# A nanobody against thiamine-phosphate pyrophosphorylase

The target was thiamine-phosphate pyrophosphorylase from Alphaproteobacteria, an enzyme of thiamine biosynthesis, or possibly one domain of it. The site comprised a helix, a short neighboring strand and the surrounding loops.

Target sequence: MKLDPFYLIVDNADWVERLVPLGIKLIQLRMKNKNIEIINHHIKRAKNICDKFGAQLVINDYWKIAIDEKCDFIHLGQEDLCNADIPAIRKNGIKFGLSTHDEHELDISMSVSPEYIALGPIYPTILKK

Starting nanobody: EVQLQASGGGLVQAGGSLRLSCAASGSSISRYAMAWYRQSPGKERELVAKSILGSLTYADSVKGRFTISNDAAKNTVDLQMNSLKPEDTAVYYCNAVLIPFSGGSRIVPFVWGQGTQVTVSS

Modelled complex:
């Protein structure tokens, strides 16, 4: 899979509905500290508009909702990974990216083989070799 | 950006050996974490061996039988497979992930070669 080089991250579906019709092709919905019903509602709205315009929606974390709503791409942090059912995510055709910050996390990322890793911040532990 | 071409698969009897080769082009393998994965029908793709800056790691199921090796001069990463068993039957894939060595956030894709079939008959 090839990712669009312009990758936006927004925290609500209102932004997705505004930006996707303007030509944004890759957008992550990242919602924190919200009621799960609100998050589900925003995911449904975001998926609808992204499907309509052929944009790639990426759901941050909420992989169970992504399965239920038939999303096809998520992003996980390392902490999200310990609660995620990777086999179920893949069985449902969902691809994922994984935040990776150092060599230890790179080992973990290689064990689960995501579509991409997101680097940042960069730590000097790799330099100690 | 790096492109990968895996080769060396085939049919072999149990107890036999095969050597898989992953040829890289477009960038030096020294910049990448290099790995071999395999996938059997109906199973998840699994890590077999990896090489990160000279540090080699193997899946428990292949330790002592498989050896990963880098050749910077040829820009290849090979997997020597000895004492093969029927359960080693799978499509084998080589993989590269750019090793970060400078600051800044960025998206780094996992780069895959085409699979090569290894079949071990009993």
């Amino acid at each position: 899979m090839k990712l669009d080089p312009f990758y936006l991250i927004v925290d609500n579906a209102d932004w997705v509905e505004r930006l996707v019709p303007l030509g944004i092709k890759l957008i992550q919905l990242r919602m924190k500290n919200k009621n799960i019903e609100i998050i589900n509602h925003h995911i449904k709205r975001a998926k609808n508009i992204c499907d309509k315009f052929g944009a790639q929606l990426v759901i941050n974390d909420y992989w169970k909702i992504a399965i239920d709503e038939k999303c096809d791409f998520i992003h996980l942090g390392q902490e999200d990974l310990c609660n995620a059912d990777i086999p179920a995510i893949r069985k449902n055709g969902i691809k994922f990216g994984l935040s990776t910050h150092d060599e230890h996390e790179l080992d973990i990322s290689m064990s689960v083989s995501p579509e991409y890793i997101a680097l940042g911040p960069i730590y000097p532990t790799i330099l100690k070799k | 950006e790096v492109q990968l071409q895996a080769s060396g698969g085939g049919l072999v009897q149990a107890g036999g050996s095969l050597r898989l080769s992953c040829a890289a082009s477009g960038s030096s393998i020294s910049r990448y974490a290099m790995a071999w994965y395999r996938q059997s029908p109906g199973k998840e793709r699994e890590l077999v061996a990896k090489s990160i800056l000279g540090s080699l790691t193997y899946a428990d199921s292949v330790k002592g039988r498989f050896t990963i090796s880098n050749d910077a001069a040829k820009n290849t990463v090979d997997l020597q497979m000895n004492s093969l068993k029927p359960e080693d039957t799978a499509v084998y894939y080589c993989n590269a992930v750019l090793i970060p060595f400078s600051g800044g956030s960025r998206i780094v894709p996992f780069v895959w070669g085409q699979g090569t079939q290894v079949t071990v008959s009993s």

Numbering runs sequentially along each chain, without an antibody scheme. All structures and binding outcomes here were computed, and none was measured.

At the start, the binder's A33, K50 and I52 gathered around target M110 on the helix, while CDR3 ran along target E115 to L119, making backbone hydrogen bonds. Each candidate carried swaps in the binder and was compared with the parent sequence, the best design up to that point.

## CDR2 and the helix face

The first candidate, L53R, made predicted binding much stronger. The CDR2 leucine had found no lasting partner, whereas arginine formed a salt bridge with target E103. A long, charged side chain plausibly suited this acidic neighborhood better than a hydrophobic one. The swap was carried forward.

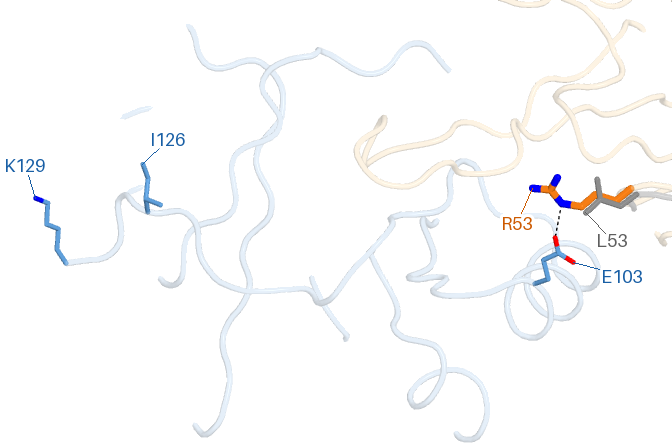
L53R near target E103, I126 and K129, with the old side chain gray, the new one orange and target residues blue. In every panel, a dashed line is a polar contact in that particular model; only those that persist from model to model count as bonds in the text.

With K50Y+V108F, predicted binding was stronger. Tyrosine traded the lysine's salt bridge to target D107 for a hydrogen bond and lay against both D107 and M110. In CDR3, F108 kept the backbone bond and packing with target I117 but let go of L119. Binder V97 also reached target M110, and binder P100 reached I117. Closer packing may explain the gain, though neither swap could be credited alone. Both entered the parent sequence.

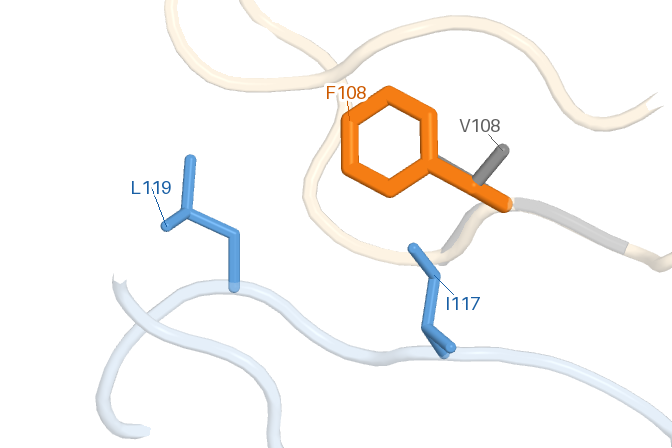
V108F beside target I117 and L119.

Y50R+I107L gave much weaker predicted binding, and the nanobody could not be placed reliably. The swaps removed the tyrosine from the helix and reshaped the CDR3 side chain that had rested on target Y7, Y116 and A118. Without a dependable structure, the cause remained open.

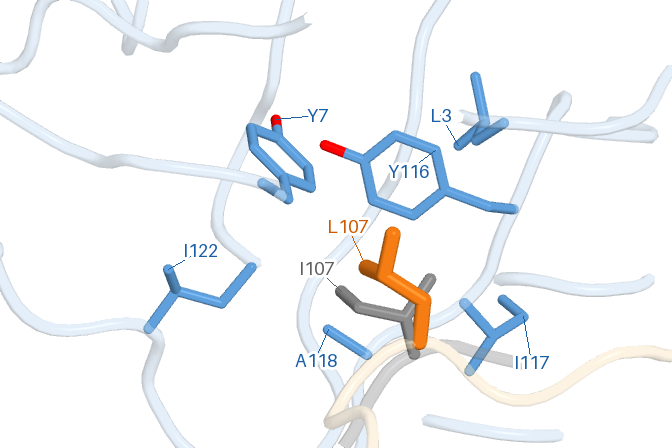
I107L among target L3, Y7, Y116, I117, A118 and I122.

Predicted binding was much weaker for Y50L+S105R. Leucine still met target M110 but had no polar group for D107. Binder S105 had only grazed target L119, and arginine there found no regular partner. The nanobody shifted, and binder F110 lost target S109. Losing the D107 bond was a plausible contributor.

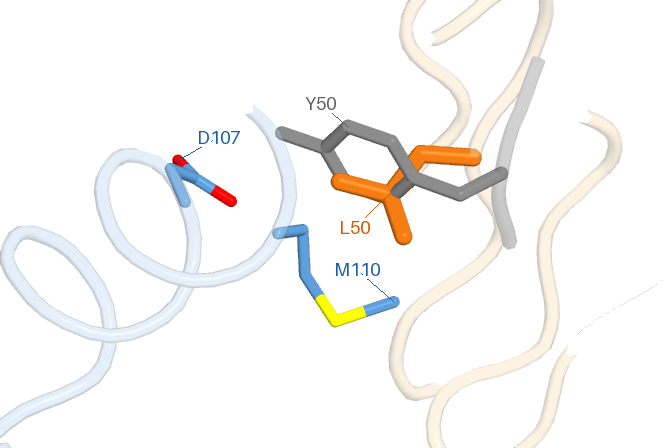
Y50L beside target D107 and M110.

## CDR3 between helix and strand

Y50W+F110Y left predicted binding much weaker, with no trustworthy placement. Binder F110 had nestled among target S109, M110, S113, P114 and I117, its backbone bonded to E115. An added hydroxyl might have crowded that niche, or tryptophan might have fitted poorly against target D107 and M110.

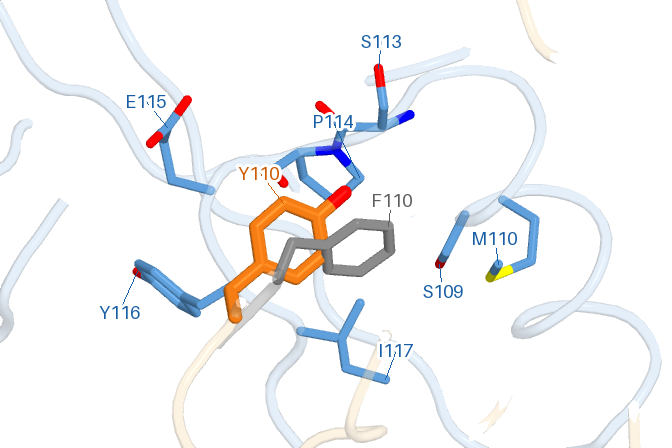
F110Y, laid onto the earlier design's pose, among target S109, M110 and S113 to I117.

For F110I alone, predicted binding was much weaker, and again no reliable complex emerged. Isoleucine is hydrophobic too, but shorter and branched near the backbone. This single swap suggested that the niche between helix and strand called for the reach and flat shape of phenylalanine.

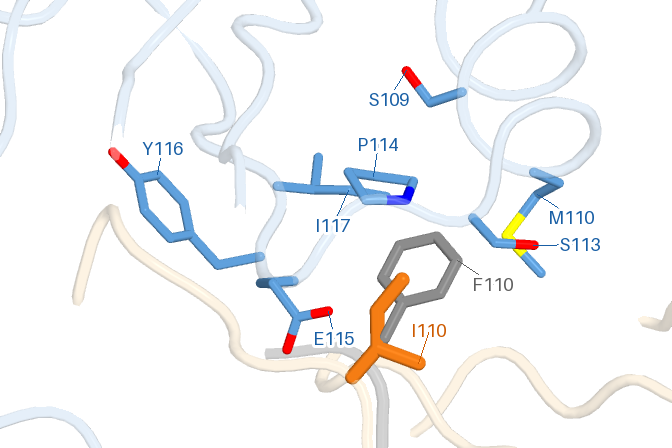
I110 replacing the binder's phenylalanine (F110I) among target S109, M110 and S113 to I117.

R106P weakened predicted binding. Proline preserved the backbone bond with target L119 but lost the arginine's hydrogen bond to the backbone of target P121. Farther away, binder A33, Y50 and I52 each lost some packing against the helix, although binder L47 and F110 gained contacts. The rigid proline may have altered how CDR3 seated the whole nanobody.

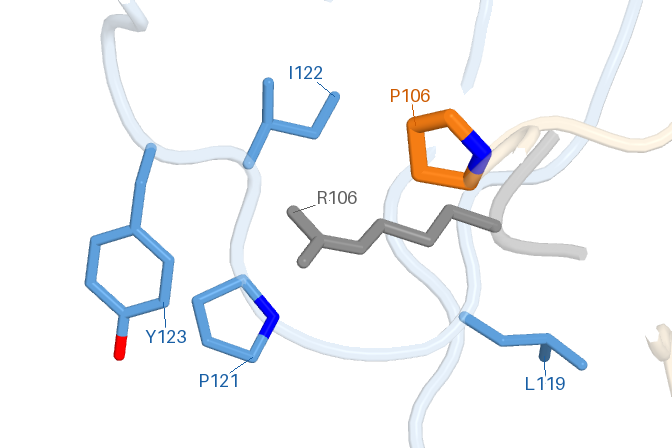
R106P near target L119, P121, I122 and Y123.

The candidate I52M+I107W had weaker predicted binding. Methionine added target E103 to the existing L106 contact, and tryptophan spread beyond the isoleucine's partners onto target L3, D4 and P5. Binder E1 even gained a salt bridge with target K2. However, binder A33 lost target M110 and binder F110 lost S109, so the extra bulk may have disturbed the central fit.

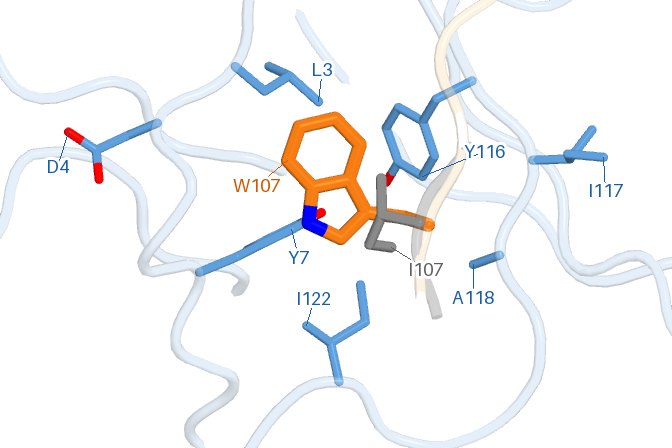
I107W among target L3, D4, Y7, Y116, I117, A118 and I122.

Predicted binding came out weaker with V97F+F108V. The ring at 97 added target L106 to the valine's contacts with M110 and I117, while V108 kept its backbone bond but moved its packing from I117 to L119. Binder A33, Y50 and I52 all lost contacts with the helix. The larger residue at 97 could have wedged CDR2 away, though the swap at 108 might also have contributed.

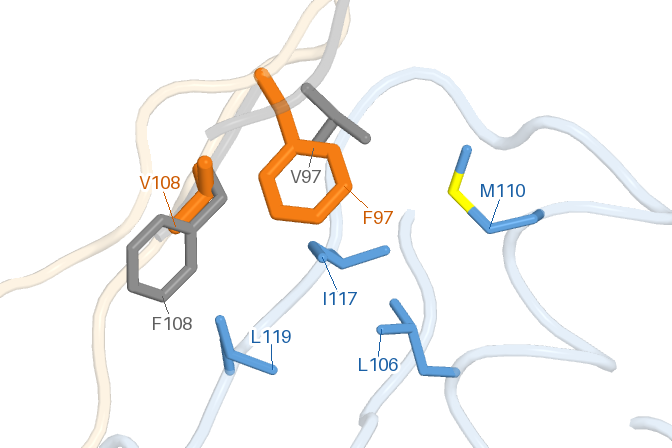
V97F+F108V beside target L106, M110, I117 and L119.

## The rim and its links to the center

I52V+R53Y left predicted binding about the same. The shorter valine only skimmed target L106 and I126, and tyrosine exchanged the E103 salt bridge for packing against I126. Some CDR3 contacts with target I117 and S109 also lapsed. The salt bridge was apparently replaceable in this setting, and the parent sequence was retained.

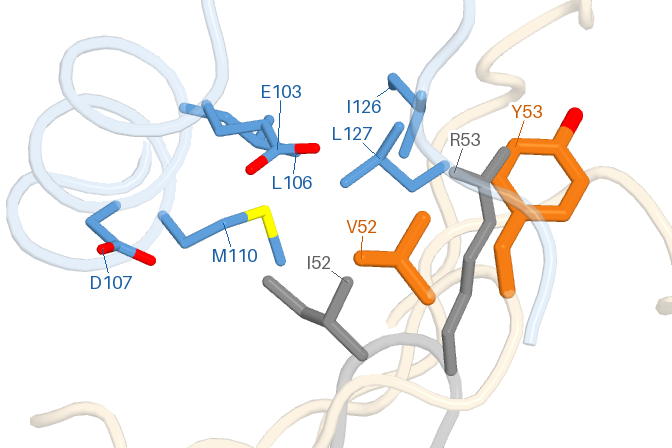
I52V+R53Y near target E103, L106, D107, M110, I126 and L127.

N95S+F101H, both in CDR3, brought stronger predicted binding. Binder N95 had brushed target M110, and binder F101 had lain against target H101, D102 and L119. Neither replacement held a consistent contact, and binder F110 lost target S109 and I117, so the contacts did not explain the gain. Both swaps joined the parent sequence.

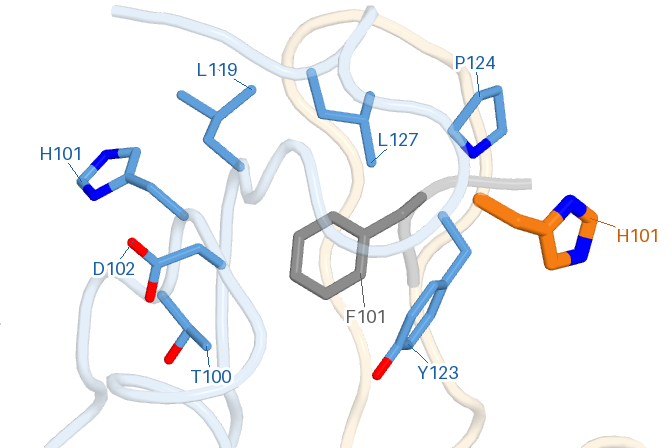
F101H near target T100, H101, D102, L119, Y123, P124 and L127.

Y50K+F108V, which restored two starting residues, gave weaker predicted binding. Lysine recovered its salt bridge with target D107 but lacked the tyrosine's packing there. Valine touched target L119 as well as I117, while binder P100 lost I117 and binder I52 moved from target L106 to M110. This again favored the aromatic pair without separating its members.

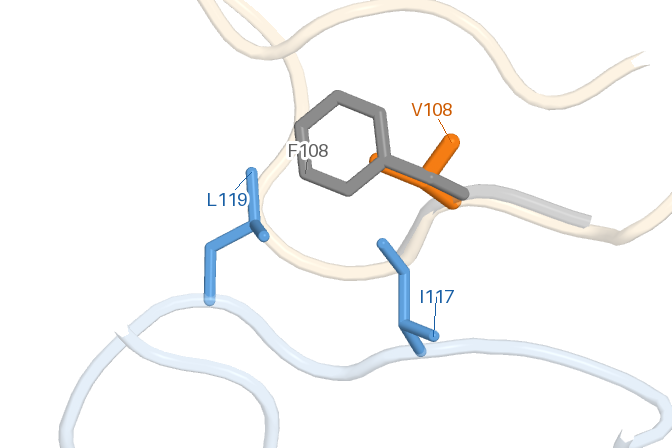
F108V beside target I117 and L119.

Predicted binding was essentially unchanged by S105N+P109L. Neither serine nor asparagine at 105 engaged the target persistently. Binder P109 had grazed target E115 and Y116, and leucine reached L3 instead. That peripheral contact seemed to add little, and neither swap was kept.

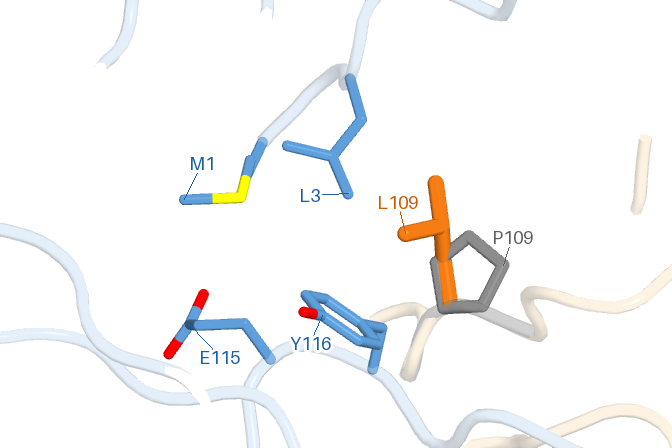
P109L near target M1, L3, E115 and Y116.

S102Y+R106W made no clear difference to predicted binding. Tyrosine met target L119, where serine had been unengaged. Tryptophan kept the backbone bond with L119 and added packing against target Y7, I9 and A118. Position 106 thus accepted a large ring in this pairing, which suggested that the earlier proline had cost more through its geometry than through removing arginine. The parent sequence stayed.

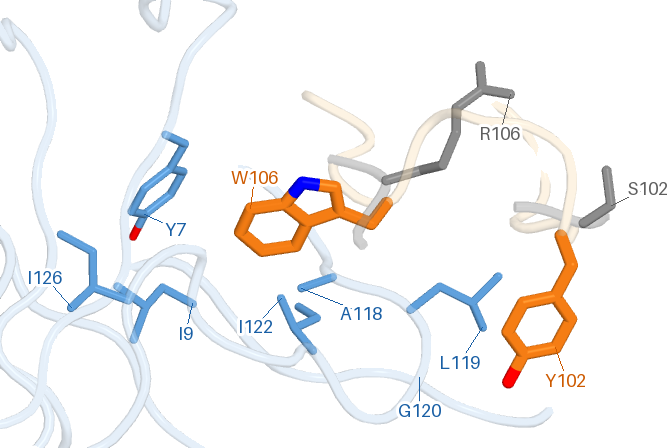
R106W+S102Y among target Y7, I9, A118, L119, G120, I122 and I126.

With R53K+S102E, predicted binding held about level. Binder R53 no longer had a persistent contact in the parent sequence, and lysine only brushed target E103. Glutamate at 102 was as unengaged as serine. Position 53 appeared tolerant, so the initial gain may have owed as much to removing leucine as to the salt bridge. These swaps were not retained.

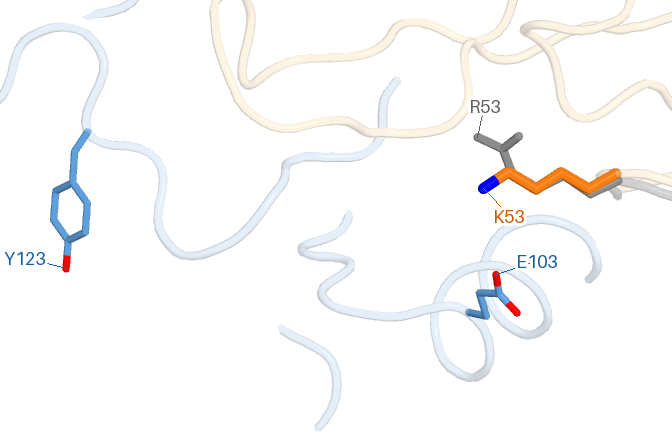
R53K near target E103 and Y123.

## Around the target's M110 and Y7

A35I, in CDR1, produced weaker predicted binding. Alanine had just reached target M110, and isoleucine packed against it. CDR3 contacts rearranged, with binder P100 losing target I117 while binder F108 and F110 gained contacts along the strand. The space beside the methionine probably suited the smaller residue.

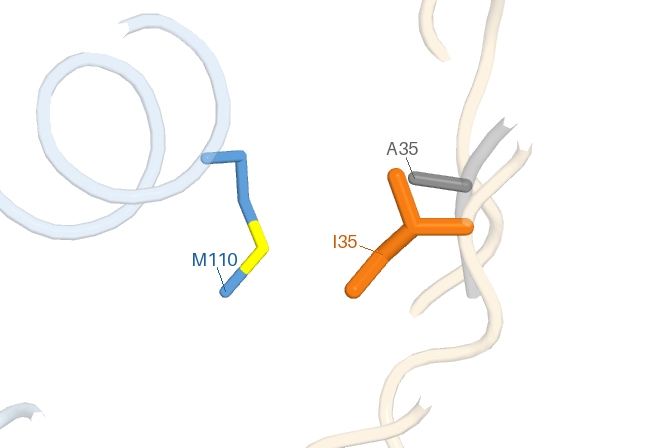
A35I beside target M110.

For Y50R+I107Y, predicted binding was weaker. Arginine formed a salt bridge with target D107 and touched M110, but lacked the ring's packing against D107. Tyrosine at 107 kept the isoleucine's partners, added target L3 and P5, and hydrogen-bonded to the backbone of D4. Binder V97 lost target M110. As with tryptophan at 107, a wider footprint came without benefit, although a second swap again obscured the cause.

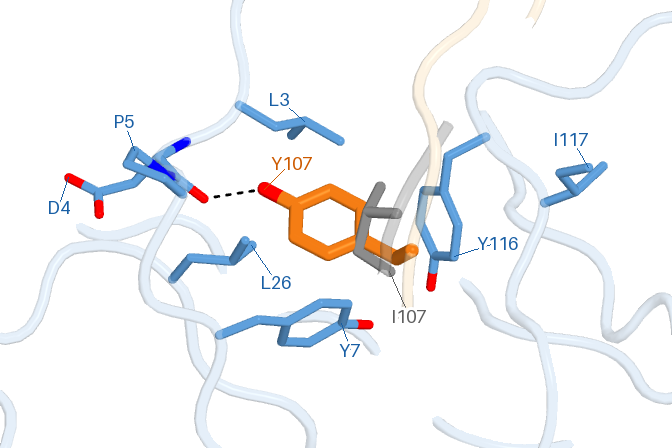
I107Y among target L3, D4, P5, Y7, L26, Y116 and I117.

## What the target asks of a binder

The best design was the candidate that introduced N95S+F101H. It carried K50Y+L53R+N95S+F101H+V108F relative to the start, with much stronger predicted binding and a confidently modelled interface.

Final nanobody: EVQLQASGGGLVQAGGSLRLSCAASGSSISRYAMAWYRQSPGKERELVAYSIRGSLTYADSVKGRFTISNDAAKNTVDLQMNSLKPEDTAVYYCSAVLIPHSGGSRIFPFVWGQGTQVTVSS

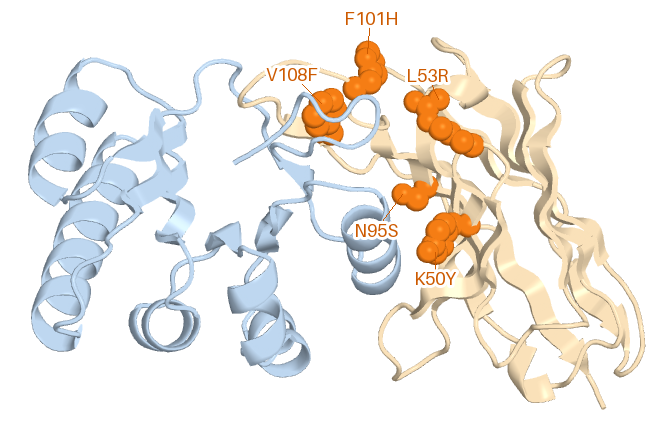
The whole final complex, with the target pale blue, the binder pale orange and side chains that differ from the start as orange spheres.

On the helix, the predictions favored surrounding target M110 with binder A33, Y50, V97 and F110, with I52 against target L106. Tyrosine at 50 offered both packing and a hydrogen bond to target D107. Every candidate replacing it had weaker predicted binding, though each carried another swap. Binder Y37 and W112 supported this patch at target S113.

Along the strand and its flanks, the favored arrangement bonded the backbone of binder 106, 108 and 110 to target L119, I117 and E115, respectively. It placed isoleucine at 107 against target Y7, Y116 and A118, and phenylalanine at 108 against I117. Phenylalanine at 110 had the clearest support from a single swap.

At the rim, the predictions preferred arginine to leucine at 53, with lysine or tyrosine comparable in paired swaps. They also favored S95 and H101 together, for reasons the contacts left unclear. They argued against isoleucine at 35 or 110 and proline at 106, and less directly against large rings at 97 or 107. Added contacts were a poor guide, since several candidates gained them while predicted binding became weaker.